# Recognizing a charged helix and strand on a PepSY domain

A surface crowded with arginine and glutamate poses a chemical problem: its charges are already well solvated, and an antibody must compensate for the water it displaces. The target here, a PepSY domain-containing protein from an unclassified Sphingomonas, presented such a surface across a helix and a neighbouring strand. Every structure and binding outcome described here came from computation, and none from experiment.

Target sequence: MKTLALIATGLMIAPAPARADQPGQDWISIGQAERVLHREGYRLIEIEPEDDHWEGEATRHGRTWDFRMSPKTGRIIAMEPDTD

Starting antibody Fv: VH: DVQLQESGPSLVKPSQTLSLTCSVTGDSVTDDFWSWIRKFPGNRLEYMGYVDVDGDAYYNPSLKSRISITRDTSKNQYYLDLNSVTTEDTATYYCANFSGEYWGQGTLVTVSA VL: DIVLTQSPATLSVTPGNSVSLSCRASQSVNVLLHWYQQKSHESPRLLIKYASFLESGIPSRFRGRGRGTRFRLSINSVETEDFGMYFCQQTFGDNSTFGGGTKLEIK

Backbone model:
């Protein structure tokens, strides 16, 4: 991945292309995250890594929930009903 | 190690109920979602449904009028009941955890008069 | 139901060559698409979870990619043990579904 930088001597610095977030090597796997959600009764429907957490959506009893999960322990940090 | 094993009849007559048991060892049936899947002659797989950690079951809509998935937490088993079978229900039946990490060996059930 | 269409239905390959198998979903399944191998008289074996994550014990010659509606499974330098059926499965919808499968056979 190349970073493009404007030269300070009068050129506009183009912002570097954003890299997609990647899970850290010491993060729990998506499979481990799914197992945590299953134990709490949630079925995973979306997950992606953010800078400091797993983020996603899950369903339980016909309702959709937005969740955040600790990347190293799998502790559910937040679980909020998805609003219409 | 998690292990699953199907048990039940290998031959069922049309209009009867097909009843299968999945015995789970190495994990608690209350700690995951547990599925039934079948494979028809000709290598087509069909997801039948699953039971969640609360014991609530979710079914393939095409089977919803005839299927029941239940569990017995004291025996660490879960079950498939498929009512009113026809020859079209002839298949190899598998139990598996929802994520597909662990599968039973499969049991061939033939529906024939 | 979300329909998964696998192509080709049969793929003949000489060991040592590479192949790519396709799975298309009738609507987006995000990354909740998984790949299985099934050899004759065996249970399905999970290869790839969540489109791209290789399961433990699966050789690195297997690679998955895709998001949304288009997914591929690649096998670099096919070995004789790789012949058999390959299925994709989605777990995004309320009712999980499988593709019709691709038979990988020796040329």
């Amino acid at each position: 991945m190349k970073t493009l930088a404007l030269i300070a001597t009068g050129l506009m610095i183009a912002p570097a292309p954003a890299r997609a977030d990647q899970p850290g090597q010491d993060w729990i796997s998506i499979g481990q995250a799914e197992r945590v959600l299953h134990r709490e009764g949630y079925r995973l429907i979306e997950i992606e890594p953010e800078d400091d957490h797993w983020e996603g959506e899950a369903t339980r009893h016909g309702r959709t929930w937005d969740f955040r999960m600790s990347p190293k322990t799998g502790r559910i940090i937040a679980m909020e009903p998805d609003t219409d | 190690d998690v292990q699953l094993q199907e048990s039940g009849p290998s031959l069922v007559k049309p209009s009867q109920t097909l009843s299968l048991t999945c015995s789970v060892t190495g994990d608690s049936v209350t700690d995951d979602f547990w599925s039934w899947i079948r494979k028809f002659p000709g290598n087509r797989l069909e997801y039948m449904g699953y039971v969640d950690v609360d014991g609530d079951a979710y079914y393939n809509p095409s089977l919803k009028s005839r299927i029941s998935i239940t569990r017995d937490t004291s025996k660490n088993q879960y079950y498939l009941d498929l009512n009113s079978v026809t020859t079209e229900d002839t298949a190899t039946y598998y139990c598996a955890n929802f994520s597909g990490e662990y599968w039973g060996q499969g049991t061939l059930v033939t529906v024939s008069a | 139901d979300i329909v998964l269409t696998q192509s080709p239905a049969t793929l003949s390959v000489t060991p040592g060559n590479s192949v790519s198998l396709s799975c298309r979903a009738s609507q987006s399944v995000n990354v909740l698409l998984h790949w299985y191998q099934q050899k004759s008289h065996e249970s399905p074996r999970l290869l790839i979870k969540y489109a791209s994550f290789l399961e433990s014990g699966i050789p690195s010659r297997f690679r998955g990619r895709g998001r949304g509606t288009r997914f591929r499974l690649s096998i670099n330098s096919v070995e004789t043990e790789d012949f058999g059926m390959y299925f994709c499965q989605q777990t995004f919808g309320d009712n999980s579904t499988f593709g019709g499968g691709t038979k990988l056979e020796i040329k």

Numbering is sequential along each chain. Each mutant was compared with the template, the best design at that point.

In the starting model, heavy Asp27, Asp32 and Glu101 paired with Arg35 on the target helix, while light Lys49 paired with target Glu34. Heavy Phe33 and Phe98 lay against target His38 and Arg43, and CDR-L3 held that arginine through backbone hydrogen bonds and a salt bridge from light Asp94.

## CDR-L1 and the heavy-chain loops

Light L32F decreased predicted affinity. In CDR-L1, Leu32 had rested against Ile45 of the target strand, but the mutant could not be placed reliably on the target. The rigid ring may have been too bulky for this spot.

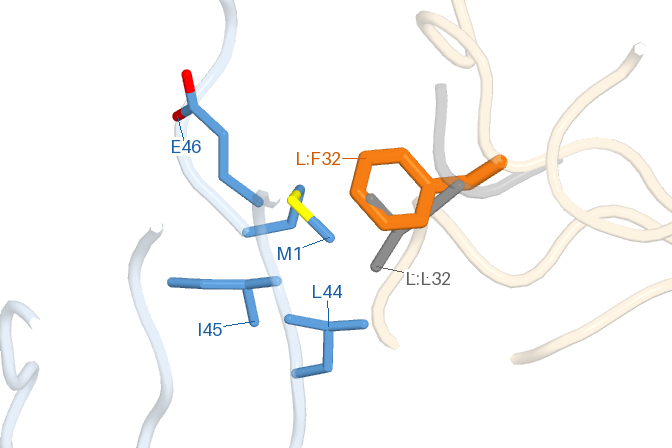
Light L32F is shown near target Leu44, Ile45 and Glu46, with the old side chain gray, the new one orange and target residues blue. Here and below, any dashes link polar atoms that lie close in one sampled model; only those that persist from model to model count as bonds in the text.

Heavy F33Y + V53I + S99N + light L32F scored far below the template. Heavy Phe33 had covered target His38, Gly41, Tyr42 and Arg43, heavy Val53 had met target Arg39, and heavy Ser99 had hydrogen-bonded to target Glu34. No dependable complex emerged, so the loss could not be apportioned, although L32F had already been unfavorable alone.

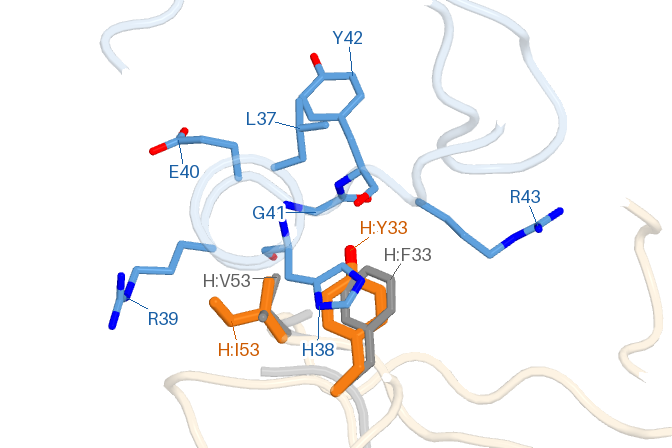
Heavy F33Y + V53I are laid onto the template's pose beside target residues Leu37 through Arg43.

Computed binding went down with heavy Y50Q + N97S. Tyr50 in CDR-H2 had only grazed target Arg43, as Asn97 in CDR-H3 had target Arg35. Neither replacement kept a steady contact, and heavy Ser99 lost its hydrogen bond to target Glu34. One or both original residues may have helped to position the loops.

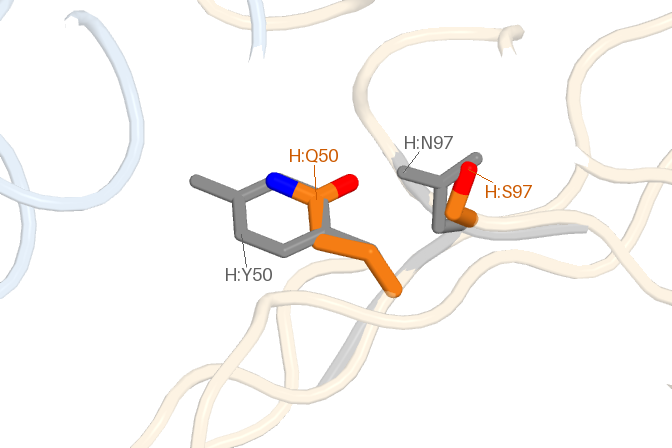
Heavy Y50Q + N97S are shown with the template laid onto the mutant's pose and no target residue near enough to draw.

Heavy V53Q + Y102Q was inferior by the score. Gln53 in CDR-H2 kept valine's contact with target Arg39 and also reached Gly41, whereas Gln102 in CDR-H3 gave up a faint contact with target Arg35. The hydrogen bond from heavy Asp56 to target His61 also vanished, and these losses perhaps outweighed the added packing.

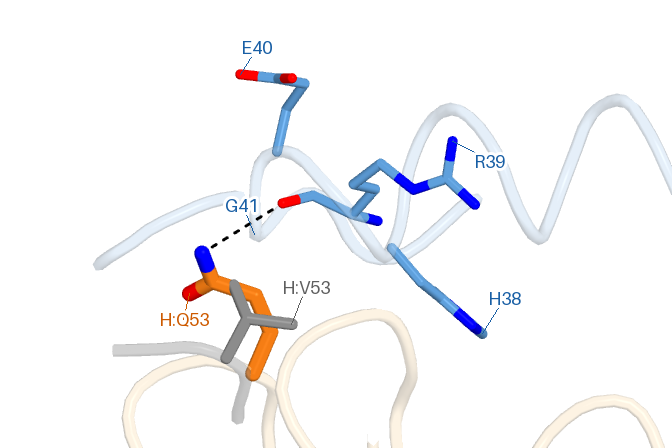
Heavy V53Q is shown beside target His38, Arg39, Glu40 and Gly41.

## The aromatic contacts and their acidic rim

Heavy F33Y alone was predicted to impair binding. The CDR-H1 phenyl ring had sat where the target helix turned into the strand, from His38 to Arg43, and with tyrosine the binding geometry became uncertain. The added hydroxyl plausibly lacked either room or a partner.

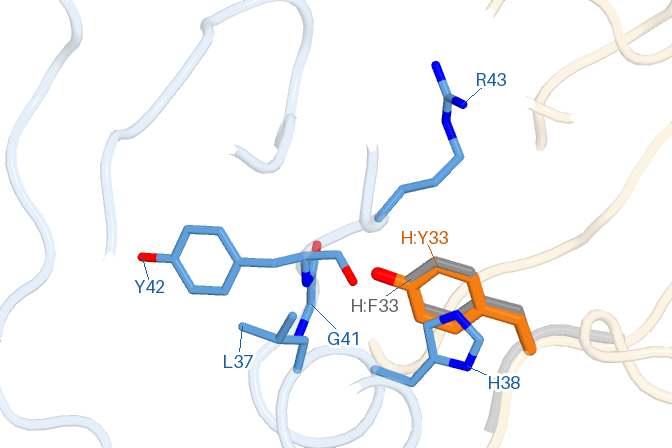
Heavy F33Y is laid onto the template's pose near target His38, Gly41, Tyr42 and Arg43.

With heavy F98W + light L32I, predicted affinity decreased. Trp98 in CDR-H3 retained the packing against target His38 and Arg43 and extended to Glu34, while light Ile32 still met target Ile45. However, heavy Asp32 lost its salt bridge to target Arg35, and heavy Asp56 its hydrogen bond to target His61. Accommodating the new shapes may have shifted the polar rim.

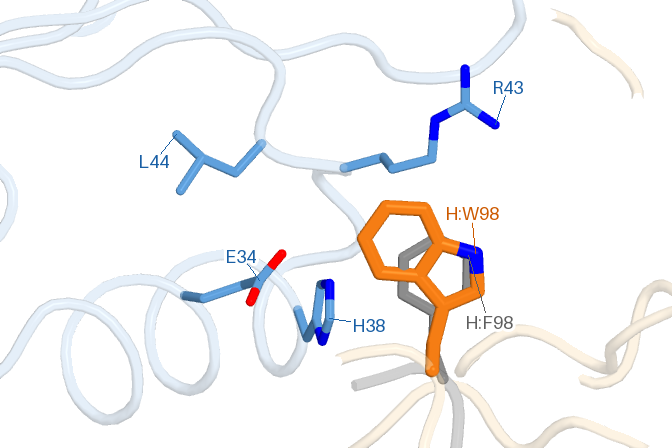
Heavy F98W is shown among target Glu34, His38, Arg43 and Leu44.

Heavy F33Y + Y50K + light L32I + Y50H was far inferior by the score. Light Tyr50 in CDR-L2 had lain against target Ile30, Glu34 and Leu44 and hydrogen-bonded to the glutamate, a reach that histidine would struggle to match. Heavy Lys50 may also have repelled target Arg43. With no trustworthy pose, and the unfavorable F33Y included, these explanations remained conjectures.

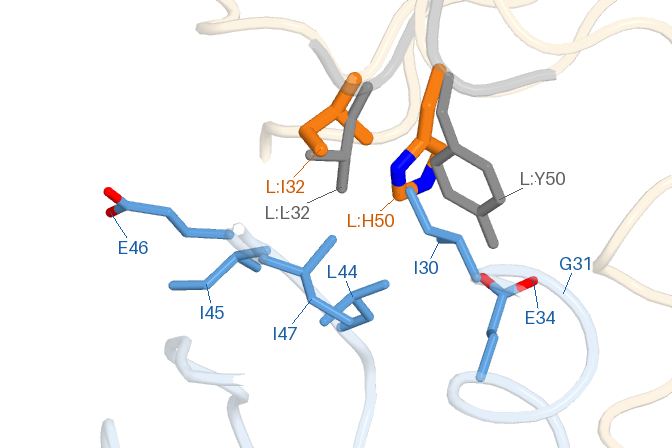
Light Y50H + L32I are laid onto the template's pose near target Ile30, Glu34, Leu44 and Ile45.

Heavy D31I left computed binding essentially unchanged. Both side chains at this CDR-H1 position merely brushed target Arg39. Heavy Asp27 and Asp32 lost their salt bridges to target Arg35, suggesting that those pairs added little net stability, as is common for charges exposed to water.

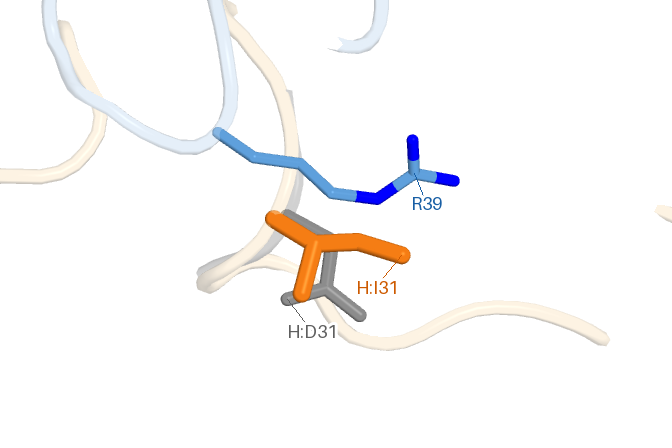
Heavy D31I is shown next to target Arg39.

Heavy D56G + F98L scored below the template. Gly56 could not keep the hydrogen bond to target His61, although Leu98 still touched target His38 and Arg43. New contacts appeared, including a salt bridge from heavy Asp27 to target Arg39. Against this, heavy Ser99 exchanged its hydrogen bond to target Glu34 for simple packing, and the backbones of light Thr91 and Gly93 released target Arg43. The lost hydrogen bonds probably mattered more.

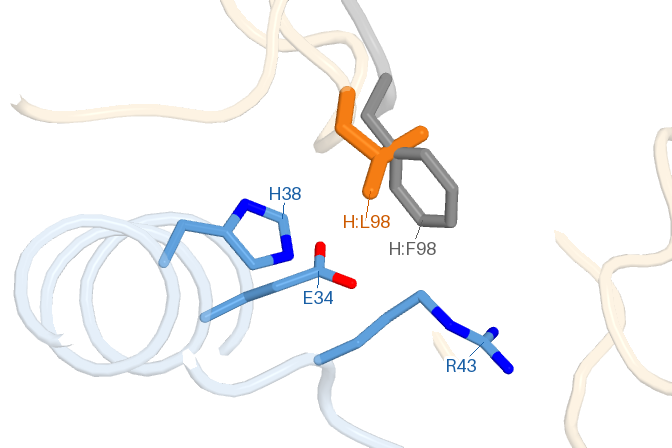
Heavy F98L is shown with target Glu34, His38 and Arg43.

Predicted affinity decreased with heavy F33H. Histidine stayed against target His38 and Gly41 and hydrogen-bonded to the backbone of Tyr42, but no longer packed against Tyr42 or Arg43. Heavy Val53 moved from target Arg39 to Gly41, and heavy Asp56 let go of target His61. Together with F33Y, this suggested a preference for a wholly nonpolar ring.

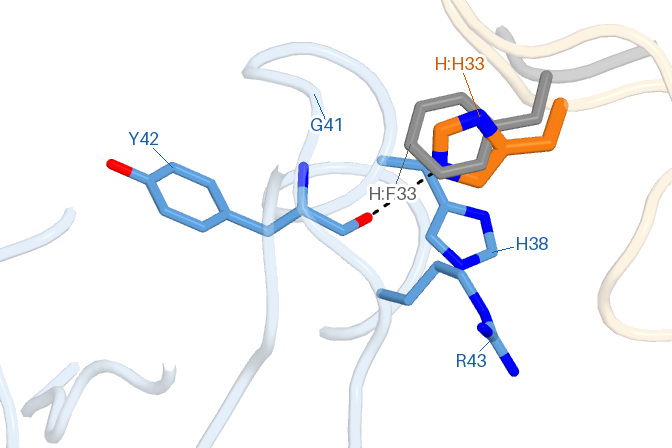
Heavy F33H is shown beside target His38, Gly41, Tyr42 and Arg43.

## Along the target strand

Light G93T increased predicted affinity, and this mutant replaced the starting design as the template. The backbone of Gly93 in CDR-L3 had hydrogen-bonded to target Arg43, whereas threonine made only a glancing contact, so the contacts did not explain the gain. A branched residue in place of glycine may have stiffened the loop.

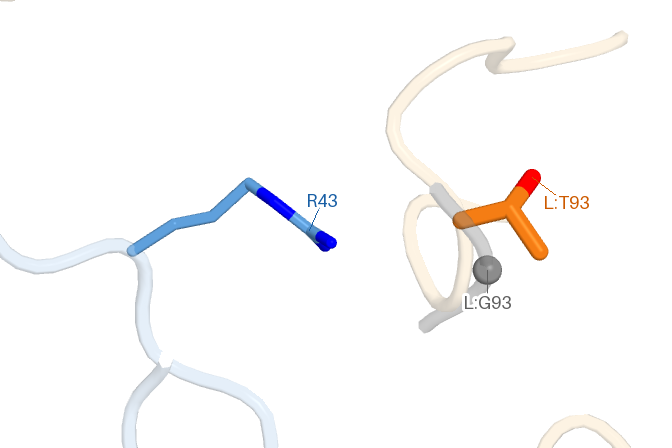
Light G93T is shown next to target Arg43.

Light L32N + F92I scored above that template, and both substitutions were carried forward. Where leucine had offered nonpolar contact with target Ile45, Asn32 hydrogen-bonded to the backbone of target Leu44 and Ile45. Ile92 preserved phenylalanine's backbone hydrogen bond to target Arg43. A small amide suits a strand's exposed peptide groups, but neither substitution was tested alone.

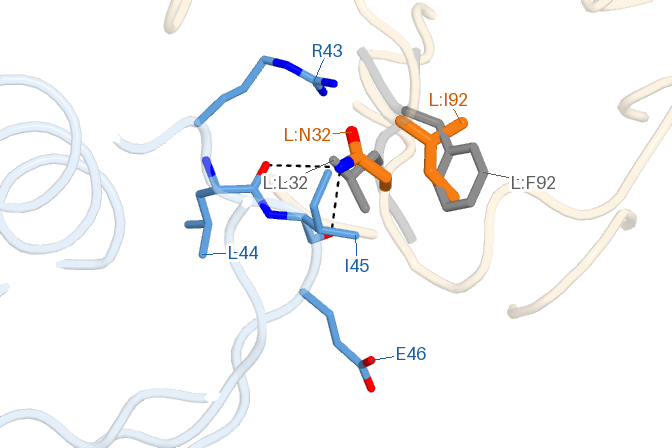
Light L32N + F92I are shown along target Arg43, Leu44, Ile45 and Glu46.

With heavy Y50E, computed binding went down sharply. Glutamate turned tyrosine's marginal contact with target Arg43 into a salt bridge. Meanwhile, light Thr91 lost its backbone hydrogen bond to that arginine, light Asn32 its bond to target Leu44, and heavy Phe33 its packing against target Tyr42. The new charge may have drawn the arginine out of position. Glutamine and lysine here had also belonged to lower-scoring mutants, consistent with a structural role for the tyrosine.

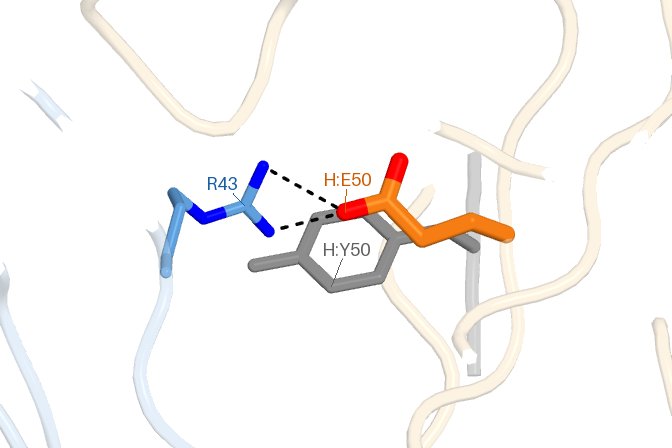
Heavy Y50E is shown beside target Arg43.

## Across the helix and the edges of the site

Heavy D32Y + light N32G + F53L + T91V was predicted to impair binding severely. Heavy Tyr32 traded aspartate's hydrogen bond to target His38 for packing and a hydrogen bond at Arg35. Light Gly32 lost hold of the strand, and light Val91 lacked the backbone bond to target Arg43, which gained one from heavy Tyr50. In CDR-L2, Phe53 had spanned target Pro23, Ile30, Pro49 and Trp54, whereas leucine reached only Ile30. Any of these changes could have contributed.

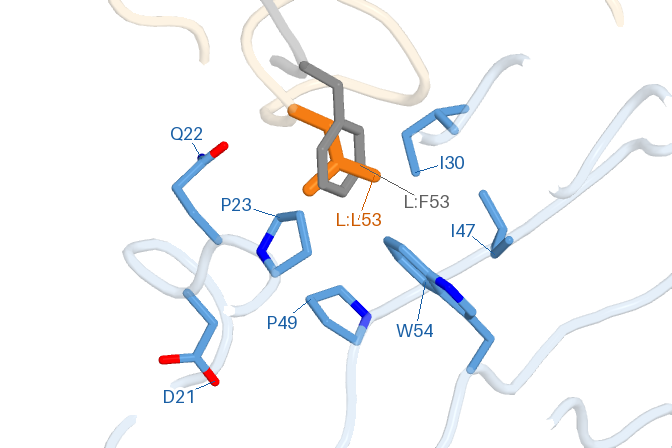
Light F53L is shown near target Pro23, Ile30, Pro49 and Trp54.

Heavy D54E + F98Y + light V31A + T91R was superior by the score and became the template. Heavy Glu54 maintained the salt bridge to target Arg60 and the hydrogen bond to His61, and heavy Tyr98 kept the packing against target His38 and Arg43. Light Ala31, like valine, scarcely reached target Glu46.

Light Arg91 retained the backbone bond to target Arg43 and formed a salt bridge with Glu34, while light Lys49 left that glutamate and settled against target Ile30. Heavy Val53 gained contact with target His38, and light Asn32 lost its bond to target Leu44. Arginine's long reach and flat guanidinium group suit a carboxylate, but its contribution was not separated from those of the other substitutions.

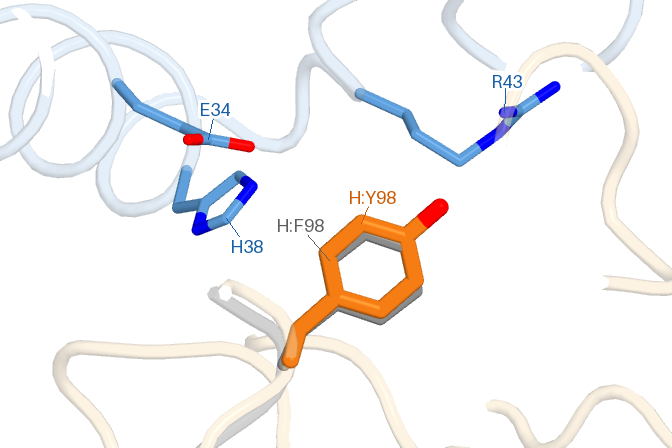
Heavy F98Y is shown with target Glu34, His38 and Arg43.

## The interface as a whole

This last template was the best design overall and scored far above the start. It carried heavy D54E + F98Y and light V31A + L32N + T91R + F92I + G93T.

Final antibody Fv: VH: DVQLQESGPSLVKPSQTLSLTCSVTGDSVTDDFWSWIRKFPGNRLEYMGYVDVEGDAYYNPSLKSRISITRDTSKNQYYLDLNSVTTEDTATYYCANYSGEYWGQGTLVTVSA VL: DIVLTQSPATLSVTPGNSVSLSCRASQSVNANLHWYQQKSHESPRLLIKYASFLESGIPSRFRGRGRGTRFRLSINSVETEDFGMYFCQQRITDNSTFGGGTKLEIK

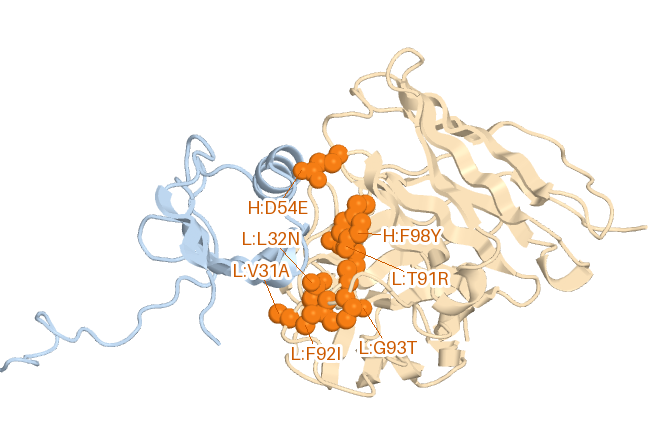
The whole final complex is shown with the target pale blue, the binder pale orange and side chains that differ from the start as orange spheres.

In this confidently modelled complex, the predictions favored an aromatic centre against target His38 and Arg43, with phenylalanine at heavy 33 and tyrosine or phenylalanine at heavy 98. Target Arg43 was further held by light Asp94 and the backbone of light residues 91 to 93, where threonine was preferred to glycine at 93. Light Tyr50 and Phe53 covered target Ile30.

Around this centre, the best-scoring arrangement placed a small amide at light 32 against the strand backbone and an acid at heavy 54 beside target Arg60. Target Glu34 received an arginine from light 91 and hydroxyls from light Tyr50 and heavy Ser99. These choices were supported only in combination.

The predictions disfavored polar rings at heavy 33, phenylalanine at light 32 and replacement of heavy Tyr50. Above all, they weighed against adding a salt bridge or extra packing at the expense of the hydrogen bonds around target Arg43.